Nanobody against the plasmid maintenance system killer protein of Bradyrhizobium: design notes

The target was the plasmid maintenance system killer protein from Bradyrhizobium; the sequence used may be one domain of it. The binder was a nanobody of 114 residues, numbered sequentially along the chain. Both the complexes and the binding changes described here were computed by a model that scores predicted interfaces; nothing was measured.

Target sequence: MNTFADERTEDVFHGRHRTDVPESVARRAARQIDILLAAARLEDCRIAGRGRIAKRRNTAPPTFCCNTEGQWWITFQWQLEKAVNIALEDTG
Starting design: QVQLVETGGGLVQPGGSLRLSCTASGFTGSIYQMTWYRQAPGKQRELVAVIVTRSGTTNYTDSVRGRFTISRDNTKNMVYLQMNSLKPEDTAVYYCNVNNLDSWGQGTQVTVSS

Co-folded model of the target and the binder:
Amino acid sequence: MNTFADERTEDVFHGRHRTDVPESVARRAARQIDILLAAARLEDCRIAGRGRIAKRRNTAPPTFCCNTEGQWWITFQWQLEKAVNIALEDTG
Amino acid sequence: QVQLVETGGGLVQPGGSLRLSCTASGFTGSIYQMTWYRQAPGKQRELVAVIVTRSGTTNYTDSVRGRFTISRDNTKNMVYLQMNSLKPEDTAVYYCNVNNLDSWGQGTQVTVSS
Repeated sequence: MNTFADERTEDVFHGRHRTDVPESVARRAARQIDILLAAARLEDCRIAGRGRIAKRRNTAPPTFCCNTEGQWWITFQWQLEKAVNIALEDTG
Repeated sequence: QVQLVETGGGLVQPGGSLRLSCTASGFTGSIYQMTWYRQAPGKQRELVAVIVTRSGTTNYTDSVRGRFTISRDNTKNMVYLQMNSLKPEDTAVYYCNVNNLDSWGQGTQVTVSS
């Protein structure tokens, strides 16, 4: 189980430039990922979503999401007391 | 191969303090997350404190919040745990971890008894 689902998300977290991610989205996502990585309980992840975290229906394992900006979302799973498979996704 | 060395444990009376240290070596890539865990006899290993190295963001399990402080050395791959107001329930072997890897040191024993 990997911390990041893909290289784009990992690059954004580390502050590496991406032409396929708007700068405002990248900065906000990096802050949200910091919170997810610092989470001690699933409830702590709500801070990344500004109090709003949704659970996707019919996922196994359960997948949670929170909005970054506009059509951009962060998804993750909570397994073994940590956030895993963190992904920054463009839903548009 | 990642090597983790925990030090600073010992026997202390309730209300006392200890400072744990962890040195990480032998890793490739960047360290972005450093964590302290503890394991008491007969219990599962549990998270105590976490620091995200890029931002310095920290968090703690509820039972130690306000008493323990995680910190790191910006110039070295070292992480610390300052433990104040120690209680008997803090008795455990303490382990550090980096990047949530399945690689563990021997830990350092903390014993709090009157």

In the starting model, CDR2 did much of the work. Val50, Val52, Thr57 and Asn59 packed around the target's Ala38, with Val52 also touching Phe13 and Leu37. Asn59 hydrogen-bonded to the backbone of Ala38 and to Asp44, Arg54 to the backbone of Phe13, and Ser55 to Asp34. In CDR1, Tyr32 lay over Thr3, Phe4, Phe13, His14 and Leu37 and hydrogen-bonded to Thr3, while Gln33 bonded to the backbone of Leu37. Asn100 in CDR3 packed against Lys82. From the framework, Leu47 touched Ala40 and Asp62 formed a salt bridge with Arg41. Each round below tried its replacements on the running best, which at first was this design.

Round 1 tried S30A/N59R. With the pair, binding was predicted to come out far weaker than for the running best, which stayed in place. Ser30 had only grazed the target's His14, but Asn59 held Ala38 and Asp44. The model found no reliable placement for the variant. A long, charged Arg is probably a poor stand-in for the small, polar Asn, though the two replacements were not separated.

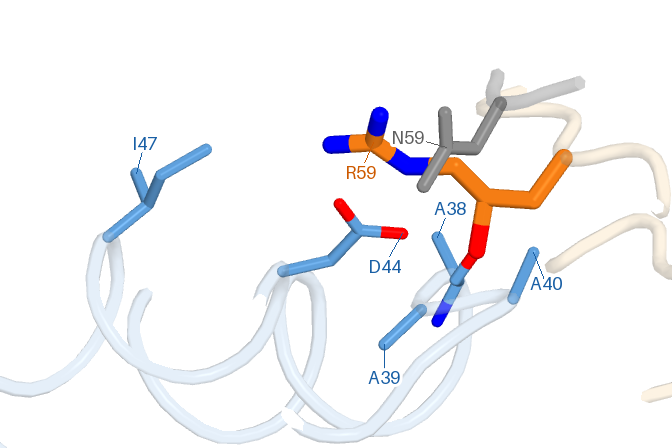
Close-up of N59R, with the old side chain in gray, the new one in orange and the target's Ala38, Ala39, Ala40, Asp44 and Ile47 in blue. Here and below, any dashes link polar atoms that lie close in one sampled model; only those that persist from model to model count as bonds in the text.

Round 2 tried V52A/N100H. The pair was expected to weaken binding, and it was not kept. Val52 had packed on the target's Phe13, Leu37 and Ala38; Ala52 only skimmed Asp34 and Ala38. His100 still packed on Lys82, as Asn100 had. Tyr32 lost Phe4, and Asn59 exchanged its hydrogen bond to Asp44 for packing. The smaller Ala probably left too little hydrophobic surface here.

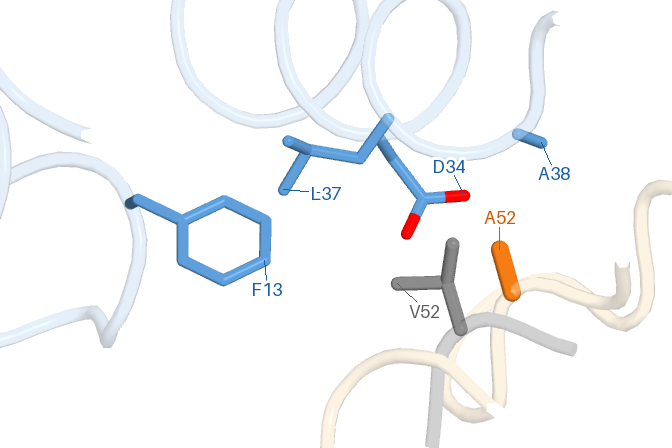
Close-up of V52A with the target's Phe13, Asp34, Leu37 and Ala38.

Round 3 tried R54K/N100D. With these, the binder was predicted to grip the target much worse, so the running best stood. Arg54 had bonded to the backbone of Phe13 and packed on its ring, and Asn100 had packed on Lys82. The variant gave no dependable pose. Lys keeps Arg's positive charge, and Asp should suit Lys82, so simple charge matching does not explain the result.

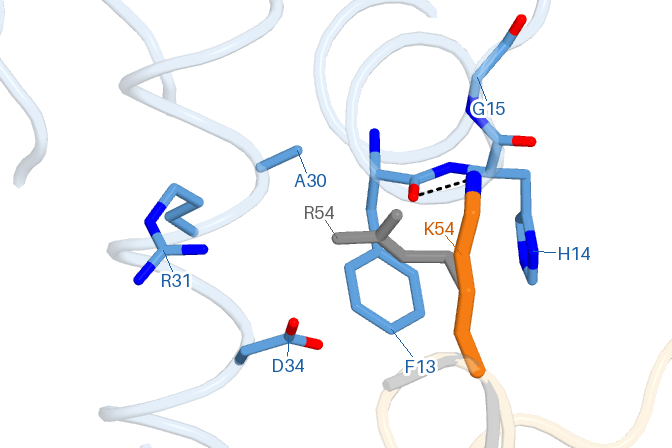
Close-up of R54K with the target's Phe13, His14, Gly15, Ala30, Arg31 and Asp34.

Round 4 tried Y32F/V50I. With both in place, binding was predicted to come out about equal to the running best, and neither was carried forward. Phe32 gave up the hydrogen bond to the target's Thr3 and the contact with His14, but still packed on Thr3, Phe4, Phe13 and Leu37. Ile50 kept Ala38 and added Ala40. The retained hydrophobic packing probably made up for the lost bond.

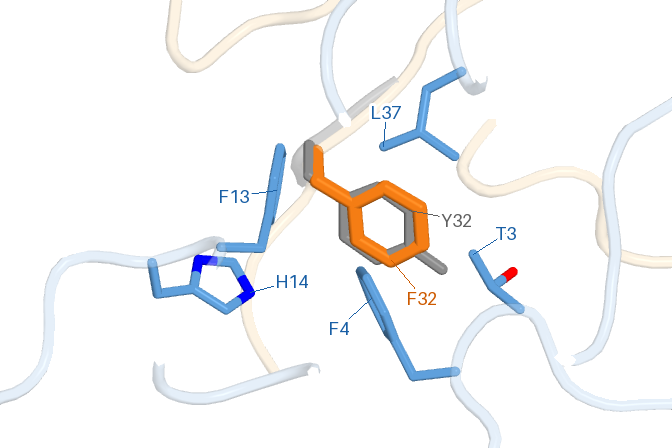
Close-up of Y32F with the target's Thr3, Phe4, Phe13, His14 and Leu37.

Round 5 tried R54F/S55N. The pair was expected to weaken binding severely and was dropped. The residues replaced were Arg54, held to Phe13 by packing and a backbone hydrogen bond, and Ser55, hydrogen-bonded to the target's Asp34. No trustworthy pose came back for the variant, so the contacts cannot say which replacement did the harm, or how.

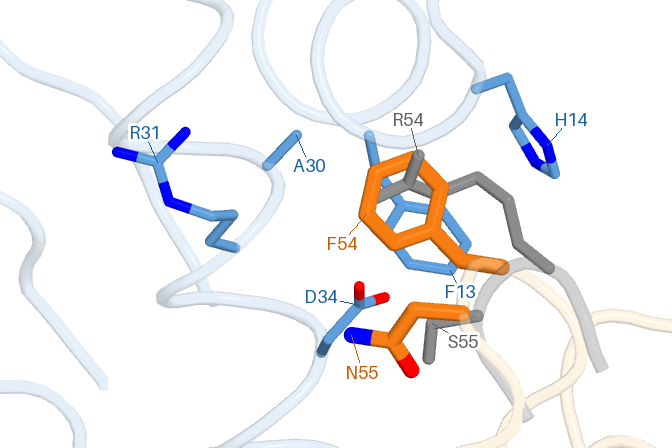
Close-up of R54F and S55N, laid onto the earlier design's pose, with the target's Phe13, His14, Ala30, Arg31 and Asp34.

Round 6 tried S30T/N59K. With this pair, the binder was predicted to grip the target far worse, and the running best was unchanged. Thr30 was a small change at a site that had scarcely met His14. Lys59 replaced the Asn that bonded to Ala38's backbone and to Asp44, and the model lost confidence in the placement. Lys could in principle attract Asp44, so its length may be the problem rather than its charge.

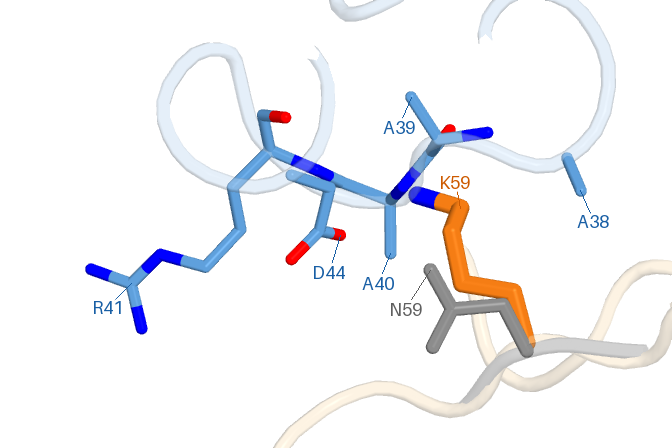
Close-up of N59K, laid onto the earlier design's pose, with the target's Ala38, Ala39, Ala40, Arg41 and Asp44.

Round 7 tried S30G/R54K. With the two together, predicted binding came out about equal to the running best, which was retained. Gly30 made no lasting contact. Lys54 kept the hydrogen bond to the backbone of Phe13 but lost the packing on it. Elsewhere Leu47 reached the target's Glu81, and Asn59 packed on Ala40 instead of Ala38. Lys, also long and positively charged, seems an adequate substitute for Arg here.

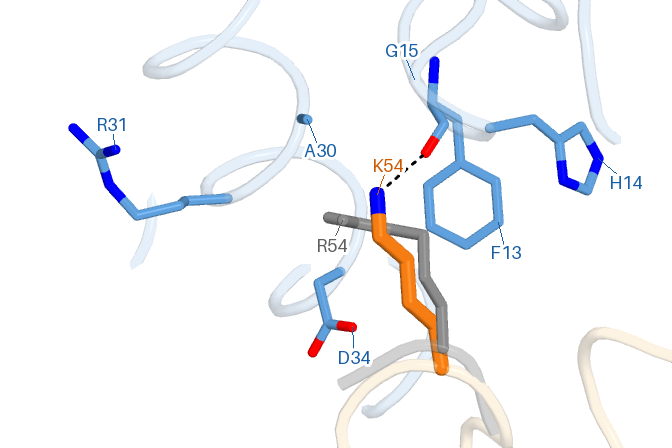
Close-up of R54K with the target's Phe13, His14, Gly15, Ala30, Arg31 and Asp34.

Round 8 tried S55R/N100E. The pair was expected to leave binding as it was, and it was not adopted. Arg55 formed a salt bridge with the target's Asp34, packed on Asp34 and Ala30, and bonded to the backbone of Phe13. Glu100 formed a salt bridge with Lys82. In exchange, Arg54 lost its contacts with Phe13, and Tyr32 its packing on Thr3. The new charge pairs probably just offset those losses.

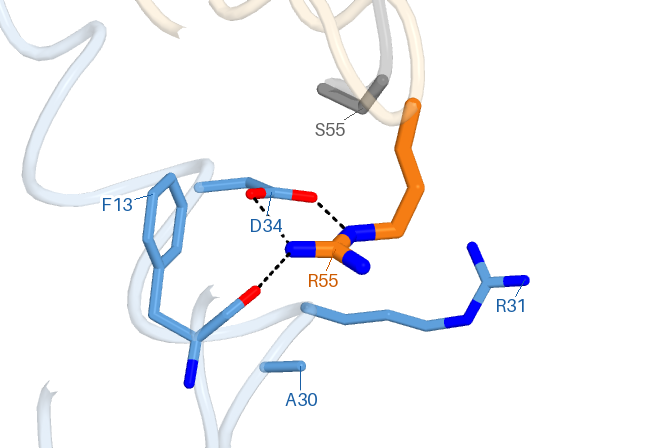
Close-up of S55R with the target's Phe13, Ala30, Arg31 and Asp34.

Round 9 tried S30H/R54I. With these, the binder was predicted to grip the target about as well as before, and the running best stayed. His30 found no steady partner. Ile54 lost Arg's hydrogen bond but packed on the target's Phe13 and His14, while Leu47 gained Glu81, Asn59 gained Ala40, and the backbone of Asn99 bonded to Thr3. Ile's hydrophobic contact with Phe13 may have compensated for the missing charge.

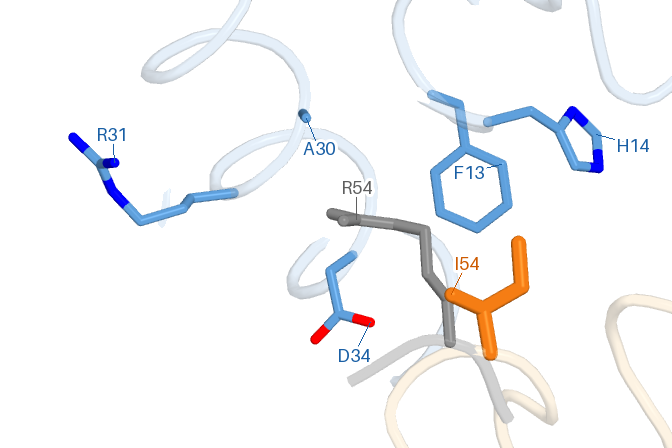
Close-up of R54I with the target's Phe13, His14, Ala30, Arg31 and Asp34.

Round 10 tried Y32H/R54S. With this pair, predicted binding came out far weaker than for the running best, so neither was kept. Tyr32 had covered five target residues, from Thr3 to Leu37, and Arg54 had held Phe13. The model could not place the variant with confidence. Ser is much shorter than the Lys and Ile tolerated at position 54, which may have mattered, but His32 could equally be to blame.

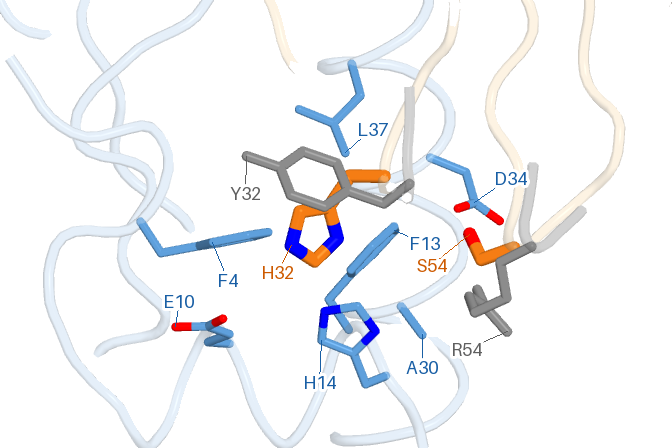
Close-up of Y32H and R54S, laid onto the earlier design's pose, with the target's Phe4, Glu10, Phe13, His14, Ala30, Asp34 and Leu37.

Round 11 tried T57L/N100Y. The pair was expected to improve binding by a large margin, and both replacements were carried forward as the new running best. Thr57 had touched only the target's Ala38; Leu57 packed on Asp34, Ile35 and Ala38. Tyr100 packed on Lys82, as Asn100 had. Val52 also gained Asp34 and Arg54 gained Ala30, while Tyr32 lost His14. Leu's larger hydrophobic side chain probably suits Ile35 and Ala38, but the gain belongs to the pair.

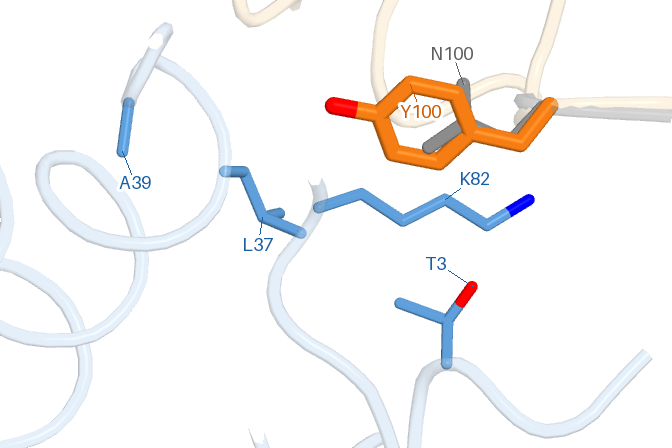
Close-up of N100Y with the target's Thr3, Leu37, Ala39 and Lys82.

Round 12 tried V52N/Y100Q on the new running best. With both, the binder was predicted to grip the target far worse, and they were rejected. Val52 now packed on Phe13, Asp34, Leu37 and Ala38, and Tyr100 on Lys82. The variant had no reliable pose. Polar Asn is probably unwelcome among so many hydrophobic neighbours, although Gln100 arrived with it.

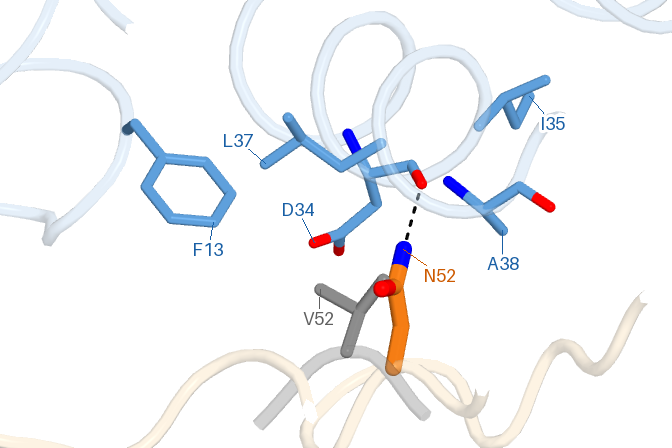
Close-up of V52N with the target's Phe13, Asp34, Ile35, Leu37 and Ala38.

Round 13 tried S55T/N59L. With these, predicted binding came out weaker than for the running best, which was kept. The binder settled in a different pose. Thr55 was left just brushing the target's Asp34, where Ser55 had hydrogen-bonded, and Leu59 packed on Ile35 instead of holding Ala38 and Asp44. Leu's side chain cannot hydrogen-bond as Asn's does, a likely part of the loss.

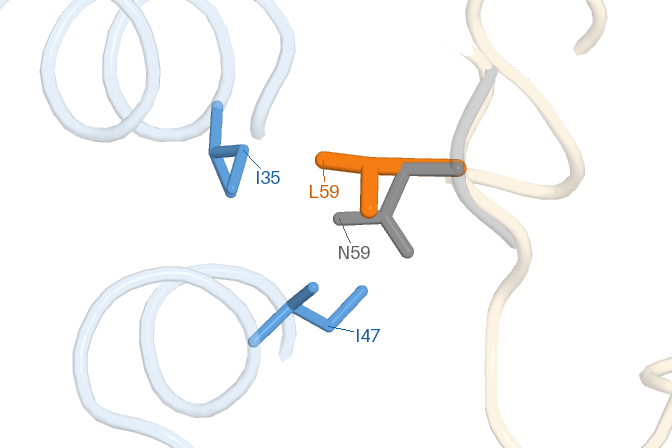
Close-up of N59L, with the old binder laid onto the new pose, and the target's Ile35 and Ile47.

Round 14 tried N59I/Y100D. The pair was expected to weaken binding greatly and went no further. It removed Asn59's bonds to the target's Ala38 backbone and Asp44, along with Tyr100's packing on Lys82, and no dependable placement emerged. Like Leu, Ile has no polar group to replace those bonds, but the part played by Asp100 remains unknown.

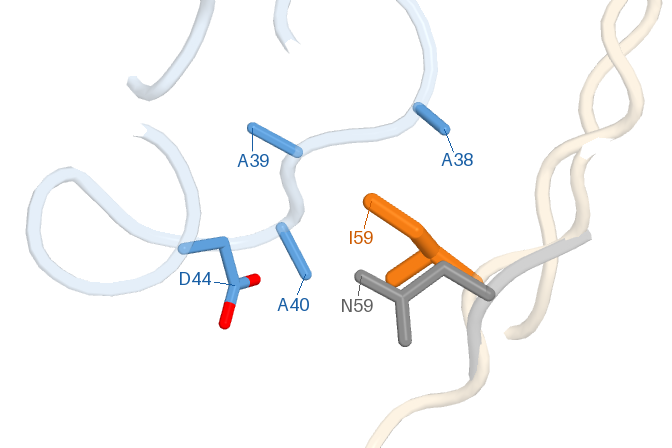
Close-up of N59I, laid onto the earlier design's pose, with the target's Ala38, Ala39, Ala40 and Asp44.

Round 15 tried R54I/L57R. With this pair, the binder was predicted to grip the target much worse, and the running best held. Arg54 by now formed a salt bridge with the target's Asp34, bonded to Ala30's backbone and packed on Phe13 and Ala30; Leu57 packed on Asp34, Ile35 and Ala38. The variant's pose could not be trusted. A charged Arg57 is probably ill suited to the hydrophobic contact with Ile35 and Ala38, but losing Arg54 may also have counted.

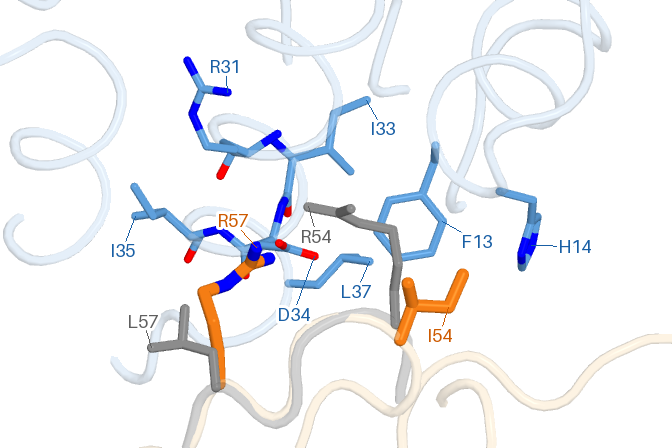
Close-up of L57R and R54I, laid onto the earlier design's pose, with the target's Phe13, His14, Arg31, Ile33, Asp34, Ile35 and Leu37.

Round 16 tried V52A/Y100Q. With the two, predicted binding came out about equal to the running best, and neither was carried forward. Ala52 kept only Ala38, but Gln100 bonded to the target's Thr3 and to the backbone of Ala83 while still packing on Lys82. Those polar contacts may have paid for the lost packing. Round 12 differed only in having Asn at position 52, so beside Gln100 the model clearly preferred Ala there to Asn.

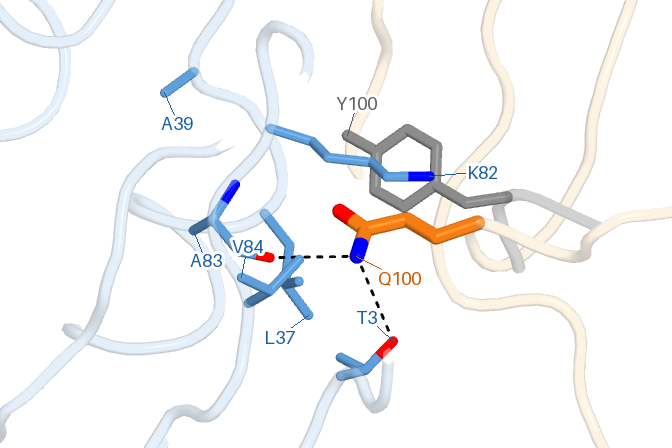
Close-up of Y100Q with the target's Thr3, Leu37, Ala39, Lys82, Ala83 and Val84.

Round 17 tried Y32R/L57F. The pair was expected to weaken binding severely, so the running best remained. Tyr32 had packed on the target's Thr3, Phe4, Phe13 and Leu37 and bonded to Thr3; Leu57 had covered Asp34, Ile35 and Ala38. No confident arrangement was found. A positive charge may sit badly in Tyr32's largely hydrophobic surroundings, but Phe57 was not tested apart from it.

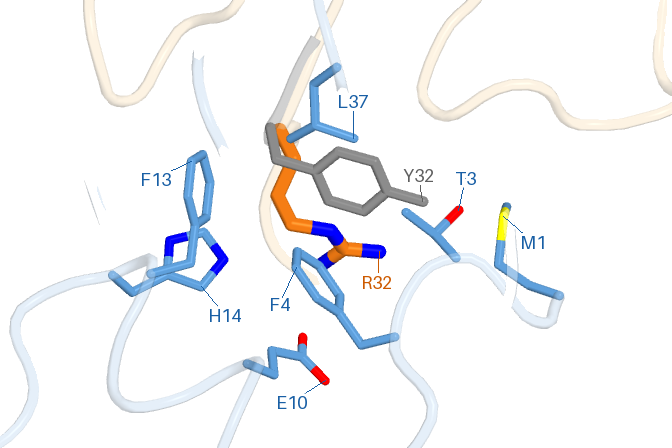
Close-up of Y32R, laid onto the earlier design's pose, with the target's Met1, Thr3, Phe4, Glu10, Phe13, His14 and Leu37.

Round 18 tried Y32D/Q33R. With these, the binder was predicted to grip the target better, and both were carried forward. Asp32 gave up much of Tyr32's packing but kept Phe13 and hydrogen-bonded to the target's His14, as Ser30 now did too. Arg33 kept the bond to Leu37's backbone and also packed on Leu37. Ser55 added packing on Asp34, and Tyr100 reached Asn2. The new polar contacts with His14 probably helped, though Arg33 shares the credit.

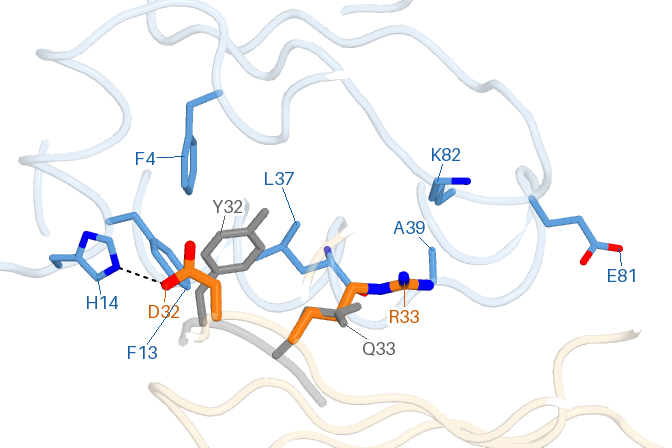
Close-up of Y32D and Q33R with the target's Phe4, Phe13, His14, Leu37, Ala39, Glu81 and Lys82.

Round 19 tried S55P/Y100H. With this pair, predicted binding came out far weaker than for the running best, and it was discarded. The pose changed. Pro55 made no steady contact where Ser55 had bonded to the target's Asp34, and His100 merely grazed Phe13. Tyr100 had packed on Asn2, Thr3, Lys82, Ala83 and Val84 and bonded to Ala83's backbone. The smaller His probably could not cover that surface, while Pro lacks Ser's hydroxyl.

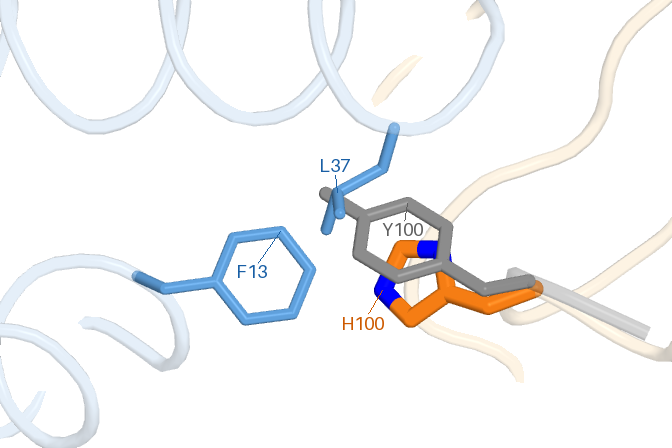
Close-up of Y100H, with the old binder laid onto the new pose, and the target's Phe13 and Leu37.

The overall best was therefore the design from round 18, which carries Y32D, Q33R, T57L and N100Y and is predicted to bind far more strongly than the start.

Final design: QVQLVETGGGLVQPGGSLRLSCTASGFTGSIDRMTWYRQAPGKQRELVAVIVTRSGLTNYTDSVRGRFTISRDNTKNMVYLQMNSLKPEDTAVYYCNVNYLDSWGQGTQVTVSS

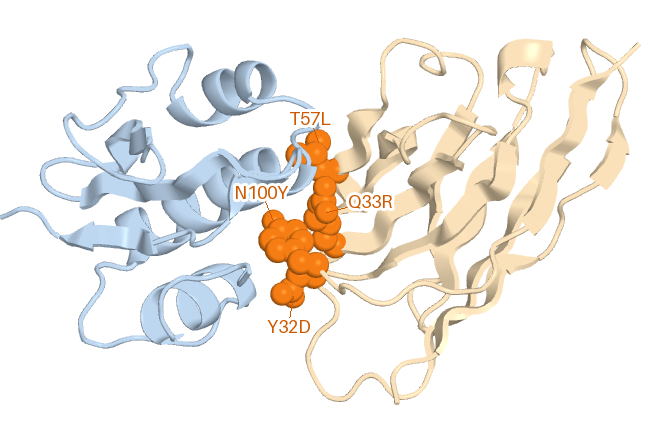
The whole final complex, with the target in pale blue, the binder in pale orange and the side chains that differ from the start as orange spheres.

What the predictions favor is a CDR2 that keeps hydrophobic side chains against the target's Ala38 and its neighbours, framed by polar contacts. At position 57, Leu appeared in the most improved pair, while Arg and Phe each appeared in pairs that failed. At 52, Val is the safe choice; Ala was tolerated only beside Gln100, and Asn fared far worse in that same setting. Position 50 accepted Ile in a neutral pair.

Asn59 looks worth keeping for its bonds to Ala38's backbone and Asp44: Arg, Lys, Leu and Ile all came out worse, though always with a second replacement. Ser55 pairs well with Asp34. Arg was tolerated there alongside Glu100, whereas the pairs containing Asn, Thr or Pro lost ground. At 54, Lys and Ile were each tolerated once in the starting background, but Arg offers a salt bridge to Asp34 in the final model.

In CDR3, a large aromatic Tyr100 is favored along the strand of Lys82, Ala83 and Val84. Gln and Glu each held level in one pair; Asp and His did poorly in both of theirs. In CDR1, Asp32 with Arg33 suited His14 and Leu37, and Phe32 was also tolerated, but the pairs with His32 or Arg32 failed. Ser30 matters less clearly, since Gly and His there appeared in neutral pairs. Leu47 and Asp62 were never replaced, so their contacts with Ala40 and Arg41 are best left alone until tested. Most of these lessons come from paired replacements, and single ones would be the way to firm them up.